# Substitutions in a nanobody against a bacterial PIN domain protein

The target is a bacterial PIN domain protein, or possibly one domain of it: MNVYPDTSFLVSLYALDANSPQAARKMRDPHAVFLLSDLAELELMNALQQRLFRKELKAVEIQASQTAFKEDLQAGVFQRRPVGTGVLYGRALQLSRKWTATLGTRTLDILHVAFALELRADMFFTFDRQQSKLAHAEGLKVF

The starting nanobody, numbered sequentially along its chain: EVQLVESGGGVVQPGGSLRLSCVASRIISSFSFFAWYRQTPGNQRDWLATIRGQFLQYYADSVKGRFTVSRDNAKNTVYLQMNSLRPEDTALYYCRDETDDYWGQGTLVTVSS

Predicted starting complex, target first:
Amino acid sequence: MNVYPDTSFLVSLYALDANSPQAARKMRDPHAVFLLSDLAELELMNALQQRLFRKELKAVEIQASQTAFKEDLQAGVFQRRPVGTGVLYGRALQLSRKWTATLGTRTLDILHVAFALELRADMFFTFDRQQSKLAHAEGLKVF
Amino acid sequence: EVQLVESGGGVVQPGGSLRLSCVASRIISSFSFFAWYRQTPGNQRDWLATIRGQFLQYYADSVKGRFTVSRDNAKNTVYLQMNSLRPEDTALYYCRDETDDYWGQGTLVTVSS
């Protein structure tokens, strides 16, 4: 079972919030292969910096989150797979034409679903309602 | 169901140290969130610290710099190292699996002269 976690899900794993228990439970599925896109990694790192900007976390806590993520990458928790830029943006344009006028999805929401489809995800893990709507519309099982 | 058993409580003088242990009855996932709480009579349980894996550690302001949470997954154990103890640290200390919402029975810490 290939699983694509978006940024909202990853943030709950690497910074304590109300969704952290639920995210932790979902990571325990022994049959899941957790996929990681370059976009999700970038957005996770940027979200941690935004929490520092908003003074929700201190620098030492951000460093701990970054270290935990690097350790999990080294342990093989996430599987990285390449997606060609042209293939990705071609899919993203198709999704935009098909859904944005109806769902009001933003470009990064579209790119996450485009990555999930090109990485052959079966499931899409998110705590974001807009992200969930697009993933569901494209036939991904949504958490 | 997970059972959590705390130990290491006792009587210590102000300025002293104690290390609490919390042993889980089965293997704990590196993704599980564990926390320490304490409770004085007539009060709600106060959150002290939370840990996930080896590196994600969060502390209440009241204990930052004095308490350290850690874990040893091979032993299914979460620790709370308490340094520079004060009389106001006297409480019943609880371990909680925040991921699956299980509580231990508590271990008593008394800080007095």
């Amino acid at each position: 079972m290939n699983v694509y976690p978006d940024t909202s899900f990853l943030v709950s794993l690497y910074a304590l919030d109300a969704n952290s228990p639920q995210a932790a439970r979902k990571m325990r599925d022994p049959h899941a292969v957790f996929l990681l896109s370059d976009l999700a990694e970038l957005e996770l790192m940027n979200a941690l910096q935004q929490r520092l900007f908003r003074k929700e976390l201190k620098a030492v806590e951000i460093q701990a989150s970054q270290t935990a993520f690097k350790e999990d990458l080294q342990a093989g928790v996430f599987q990285r797979r390449p997606v060609g830029t042209g293939v990705l943006y071609g899919r993203a344009l198709q999704l935009s034409r098909k859904w944005t006028a109806t769902l009001g999805t933003r470009t990064l929401d579209i790119l996450h679903v485009a990555f999930a489809l090109e990485l052959r995800a079966d499931m899409f893990f998110t705590f974001d309602r807009q992200q969930s709507k697009l993933a569901h519309a494209e036939g991904l099982k949504v958490f | 169901e997970v059972q959590l058993v705390e130990s290491g409580g006792g009587v210590v003088q102000p300025g002293g140290s104690l290390r609490l242990s919390c042993v889980a009855s089965r293997i704990i996932s590196s993704f599980s969130f564990f926390a320490w709480y304490r409770q004085t009579p007539g009060n709600q349980r106060d959150w002290l610290a939370t840990i996930r894996g080896q590196f994600l550690q969060y502390y209440a302001d009241s204990v930052k710099g004095r308490f350290t949470v850690s874990r040893d997954n091979a032993k299914n154990t979460v620790y709370l190292q308490m340094n520079s103890l004060r009389p106001e640290d006297t409480a019943l200390y609880y371990c909680r699996d925040e991921t699956d919402d299980y509580w231990g029975q508590g271990t008593l810490v008394t800080v007095s002269s």

All structures and binding effects here are model predictions, and experiments might show something different.

1. What does Glu98Tyr do in CDR3, where the binder's glutamate only grazes target Pro21? It is expected to enhance affinity, and this design becomes the reference, the best so far and the basis for the next round. Tyr98 rests against target Leu16 and Pro21, and binder Thr99 also reaches Pro21. An aromatic ring probably suits this nonpolar patch better than a carboxylate does.

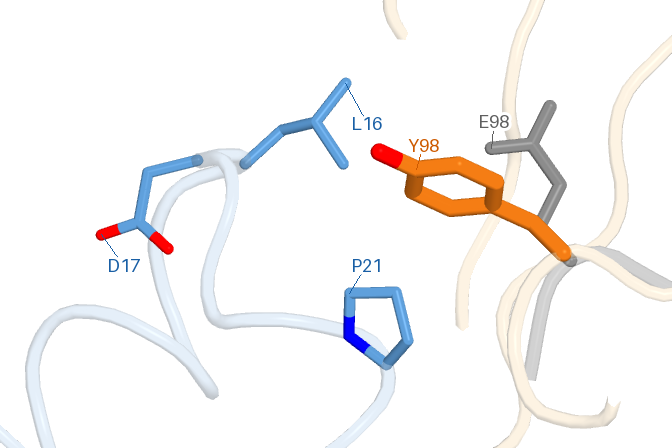
Glu98Tyr, with the old side chain in gray, the new one in orange, and target Leu16, Asp17 and Pro21 in blue. Throughout, dashed lines are the polar contacts of just the one model drawn; the text follows the consensus of the predictions, so the two can differ.

2. Binder Phe55 in CDR2 lies against Thr67 and Glu71 on a target helix, so what follows from Phe55His? The modelled interface improves, and the substitution is carried forward. His55 keeps both contacts and adds a hydrogen bond to Glu71, although binder Thr99 loses its packing against target Arg25. The likely advantage is that histidine offers a flat ring along with a polar partner for the acid beside it.

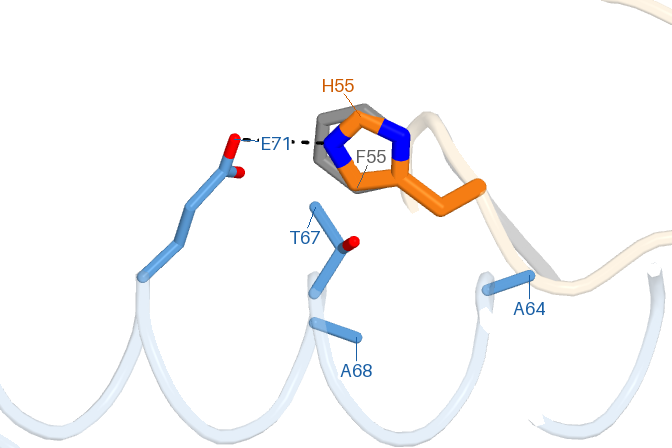
Phe55His beside target Ala64, Thr67, Ala68 and Glu71.

3. How does Phe31Val fare in CDR1, where the binder's ring sits among target Leu13, Ala24, Met27, Asp72 and Val77? The result is a predicted loss, and Phe31 stays. Of those neighbours, valine retains only Met27. Elsewhere, binder Phe33 picks up target Leu13, while binder His55 stops packing against target Glu71. Valine seems too short to fill this largely hydrophobic site.

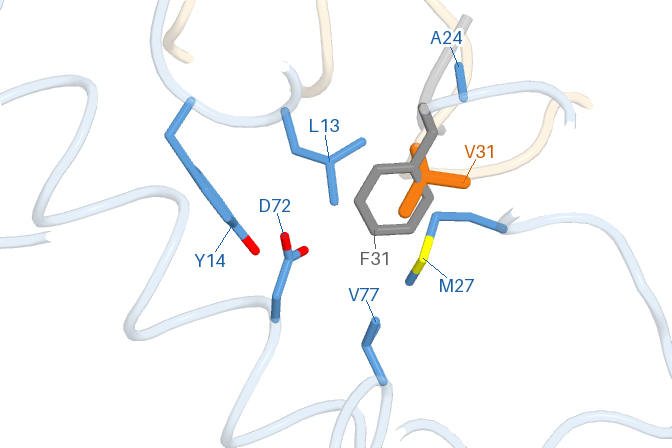
Phe31Val among target Leu13, Tyr14, Ala24, Met27, Asp72 and Val77.

4. What happens when Arg52Glu reverses the charge of a CDR2 residue that hydrogen bonds to the backbone of target Leu13? Affinity is expected to fall sharply, so the reference keeps Arg52. The variant cannot be placed reliably on the target, leaving no new contacts to examine. A glutamate side chain cannot replace arginine as a hydrogen bond donor, and it may be repelled by target Asp72, which forms a salt bridge with Arg52 in the starting design.

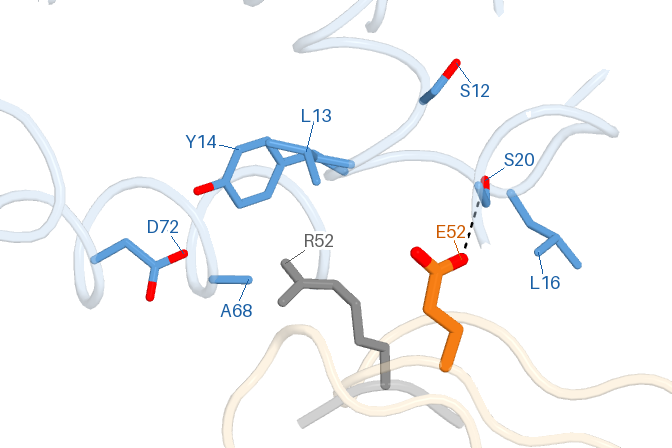
Arg52Glu with target Ser12, Leu13, Tyr14, Leu16, Ser20, Ala68 and Asp72.

5. What comes of pairing Phe33Tyr in CDR1 with Thr99Arg in CDR3? Binder Phe33 touches target Leu16, Ser20 and Ala24, while binder Thr99 touches target Pro21 and Ala24 and has a backbone hydrogen bond to Arg25. The pair is predicted to be very harmful and is dropped. No dependable binding arrangement emerges. The added hydroxyl may be hard to bury, or the arginine may be repelled by target Arg25 and Arg28, but this round cannot separate the effects.

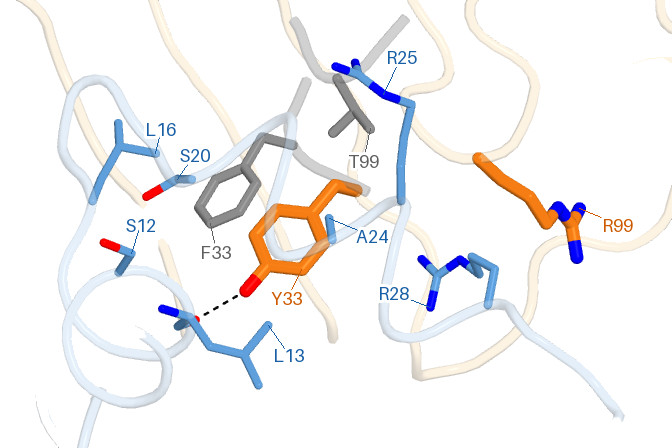
Phe33Tyr and Thr99Arg with target Ser12, Leu13, Leu16, Ser20, Ala24, Arg25 and Arg28.

6. How does the design respond to Ser32Asp in CDR1 together with Tyr58Trp in CDR2? Binder Ser32 has no lasting contact, whereas binder Tyr58 lies against target Leu16, Leu57 and Glu61 and hydrogen bonds to the Leu16 backbone. There is a predicted gain, and both substitutions join the reference. Asp32 forms a salt bridge with target Arg28, and Trp58 covers target Ala15 and Leu16, giving up the tyrosine's other contacts. Binder Arg26 now sits near Arg28 and binder Phe33 gains target Leu13, while binder Phe31 and Thr99 lose target Ala24 and Pro21, respectively. The benefit could come from the charge pairing, the broader ring on the target loop, or both.

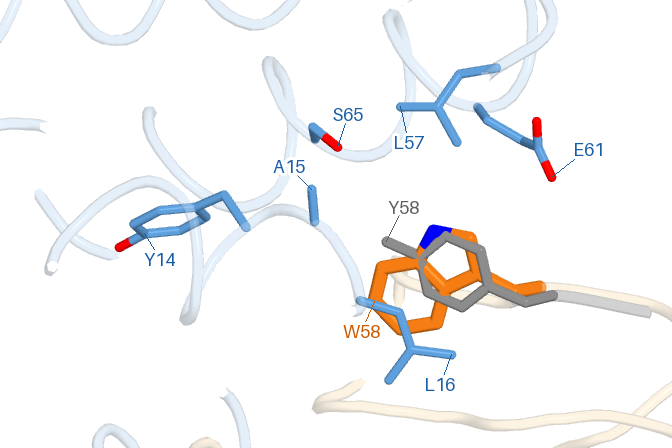
Tyr58Trp near target Tyr14, Ala15, Leu16, Leu57, Glu61 and Ser65.

7. Does Gln57Ile matter in CDR2, where the binder's glutamine only brushes target Glu61? It is predicted to be harmless but brings no clear benefit, so the reference stands. Isoleucine makes the same glancing contact, which suggests that this side chain contributes little to the interface.

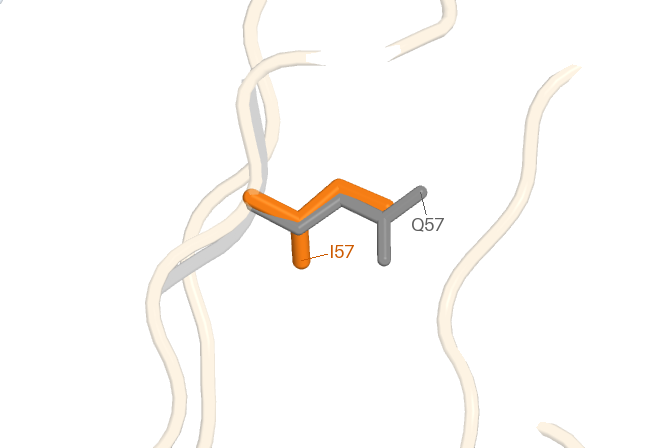
Gln57Ile, with no target residue close enough to be drawn.

8. Binder Phe33 now rests on target Leu13, Leu16, Ser20 and Ala24, so what is the effect of Phe33Met? The modelled interface deteriorates, and phenylalanine is retained. Methionine holds Ser20 and Ala24 but loses both leucines, and binder Tyr98 also comes away from Leu16. A slender, flexible chain apparently cannot cover this surface as the ring does, even though both are hydrophobic.

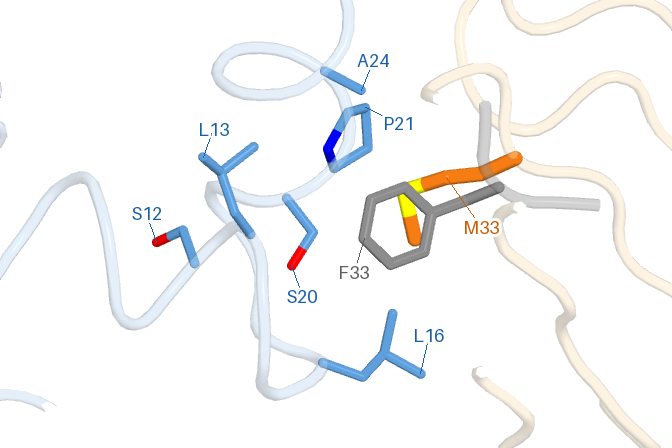
Phe33Met among target Ser12, Leu13, Leu16, Ser20, Pro21 and Ala24.

9. What do Arg26Ser in CDR1 and Leu56Val in CDR2 do together? Binder Arg26 sits near the like charge of target Arg28, and binder Leu56 nestles among target Tyr14, Ala64, Ser65 and Ala68. A large predicted loss follows, and neither is kept. Ser26 has no stable contact and Val56 only skims the leucine's former neighbours, although binder Phe31 regains target Ala24. The shorter reach of valine is a plausible cause, but the change at position 26 may contribute too.

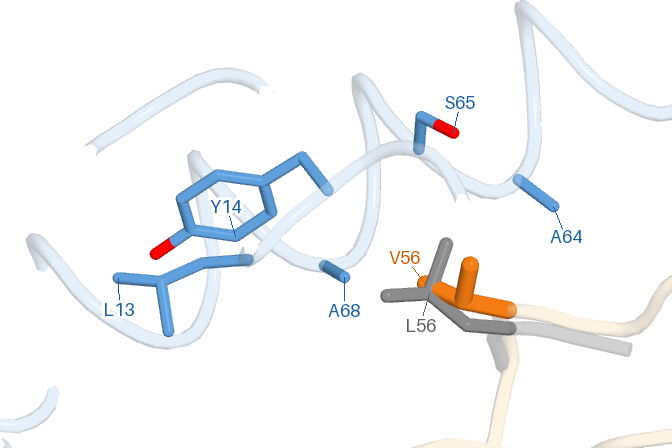
Leu56Val with target Leu13, Tyr14, Ala64, Ser65 and Ala68.

10. What if Arg26Leu alone removes the binder's positive charge near target Arg28? This is expected to reduce affinity, so Arg26 remains. Leucine finds no consistent partner on the target. The contacts do not explain the result, since relieving a repulsion would ordinarily help.

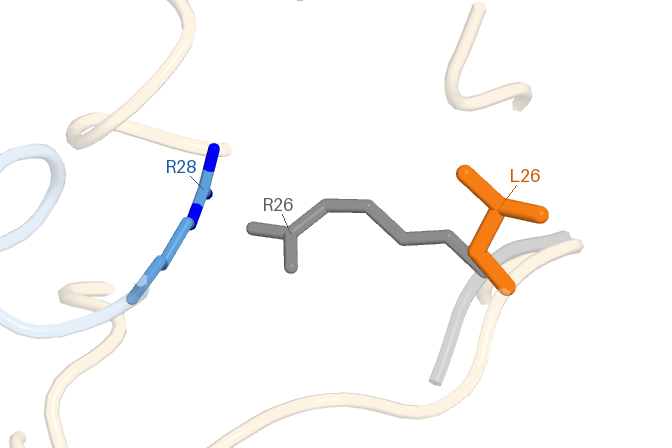
Arg26Leu near target Arg28.

11. How does Gln54Pro play out at a CDR2 position with no persistent target contact? Predicted affinity is essentially unchanged, and the reference keeps glutamine. Proline just grazes target Glu71. The loop seems to accept its restricted backbone without gaining anything from it.

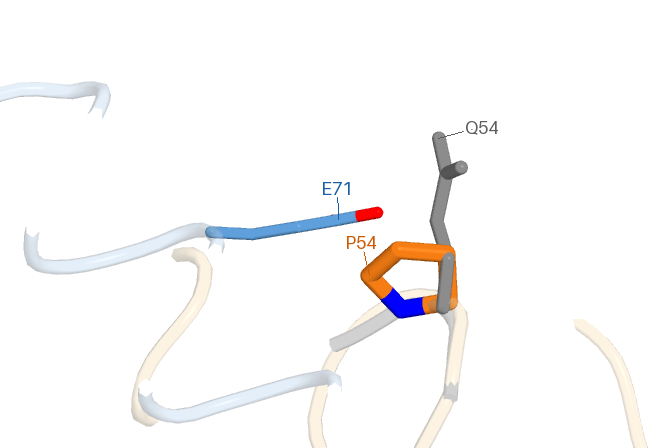
Gln54Pro beside target Glu71.

12. What results when Phe31Leu and Phe33Gln replace two CDR1 rings at once? In the reference, binder Phe31 contacts target Leu13, Met27, Asp72 and Val77, and binder Phe33 contacts target Leu13, Leu16, Ser20 and Ala24. The modelled interface deteriorates severely, and the pair is discarded. The binder's position becomes too uncertain to assign contacts. Losing so much aromatic surface is the likely reason, in line with rounds 3 and 8, though each substitution's share is unknown.

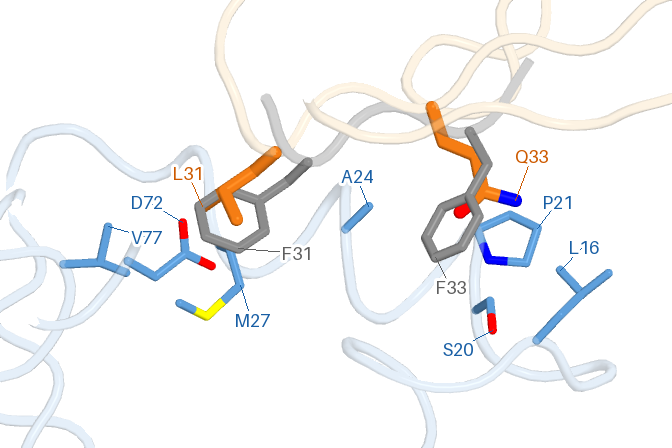
Phe31Leu and Phe33Gln with target Leu16, Ser20, Pro21, Ala24, Met27, Asp72 and Val77.

13. Where does Phe33Trp lead when combined with Asp100Gln in CDR3? Binder Phe33 covers target Leu13, Leu16, Ser20 and Ala24, and binder Asp100 forms a salt bridge with target Arg28. The combination is predicted to be harmful and is not adopted. Trp33 trades Leu13 and Ala24 for target Tyr14 and Ala15, while Gln100 loses the bridge and merely brushes target Arg25. Binder Thr50, Tyr98 and Thr99 lose packing, binder Phe31 and Arg52 gain some, and binder Ile27 makes a backbone hydrogen bond to Arg28. The bulkier ring may unsettle its neighbours, the missing charge may be costly, or both may apply.

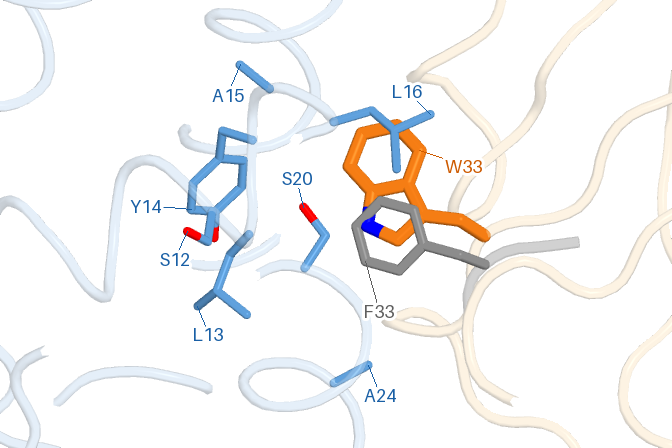
Phe33Trp among target Ser12, Leu13, Tyr14, Ala15, Leu16, Ser20 and Ala24.

14. What does Leu56Ile change, given that the binder's leucine fits against target Tyr14, Ala64, Ser65 and Ala68? It brings a predicted loss, and Leu56 stays. Isoleucine misses Ala64 while keeping the rest, and binder Arg52 comes to rest against Tyr14. Because leucine and isoleucine are the same size, shape is the probable cause: isoleucine, like valine, branches next to the backbone and may fill the site less well.

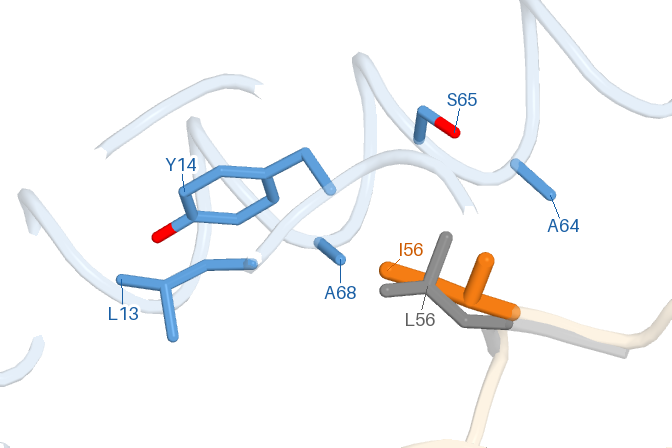
Leu56Ile beside target Leu13, Tyr14, Ala64, Ser65 and Ala68.

15. And what about Leu56Asp, at the same site among target Tyr14, Ala64, Ser65 and Ala68? It is expected to reduce affinity greatly, leaving the reference as it is. Aspartate hydrogen bonds to Ser65 and still touches Ala68, but it loses Tyr14 and Ala64. Binder Arg52 gains contact with Tyr14, and binder Trp58 with target Glu61. The new hydrogen bond probably cannot repay the lost packing and the cost of partly burying a charge.

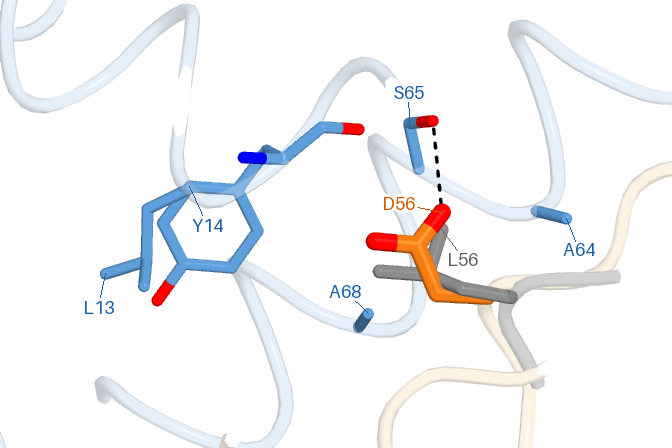
Leu56Asp with target Leu13, Tyr14, Ala64, Ser65 and Ala68.

16. Binder Thr99 touches target Ala24 and has a backbone hydrogen bond to target Arg25, so how does Thr99Asp turn out? The predicted loss is large, and threonine is retained. Asp99 lies against target Arg25 and Arg28 and forms salt bridges with both, but the Ala24 contact and the backbone hydrogen bond disappear, as does the bridge from binder Asp100 to Arg28. The adjacent acids may compete for that arginine, and the new charge pairs seem to be worth less than the interactions they displace.

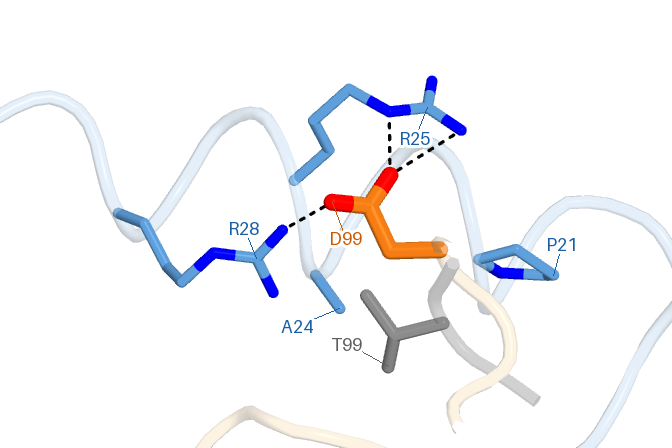
Thr99Asp near target Pro21, Ala24, Arg25 and Arg28.

The best design overall is the reference from round 6, carrying Ser32Asp, Phe55His, Tyr58Trp and Glu98Tyr. Its interface is modelled with confidence, and it shows a large predicted gain over the starting nanobody.

Its sequence is: EVQLVESGGGVVQPGGSLRLSCVASRIISSFDFFAWYRQTPGNQRDWLATIRGQHLQWYADSVKGRFTVSRDNAKNTVYLQMNSLRPEDTALYYCRDYTDDYWGQGTLVTVSS

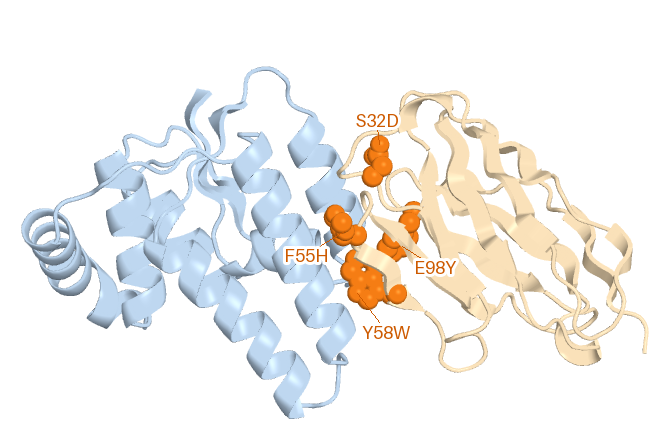
The whole final complex, with the target in pale blue, the binder in pale orange and the side chains that differ from the start as orange spheres.

What, then, does this target want from a binder? The predictions favor a closely fitted hydrophobic core. Binder Phe31 lies against target Leu13, Met27 and Val77, binder Phe33 spans target Leu13, Leu16, Ser20 and Ala24, and binder Leu56 fits between target Tyr14 and the helix bearing Ala64 and Ala68. Binder Tyr98 extends this packing over target Leu16 and Pro21, and binder Thr50 and Trp58 also meet Leu16.

Around that core, the predictions favor well-placed polar partners: binder Arg52 for the target's Leu13 backbone and Asp72, binder His55 for target Glu71, binder Thr99 for target Ala24 and Arg25, and binder Asp32 and Asp100 for target Arg28. Support for Asp32, Trp58 and Asp100 comes only from paired substitutions.

The predictions argue against smaller, nonaromatic side chains at binder positions 31 and 33, branching next to the backbone at 56, and acids at 52, 56 or 99, even where a new hydrogen bond or salt bridge can form. They also favor keeping binder Arg26 despite the like charge nearby, while positions 54 and 57 appear indifferent to the substitutions tried.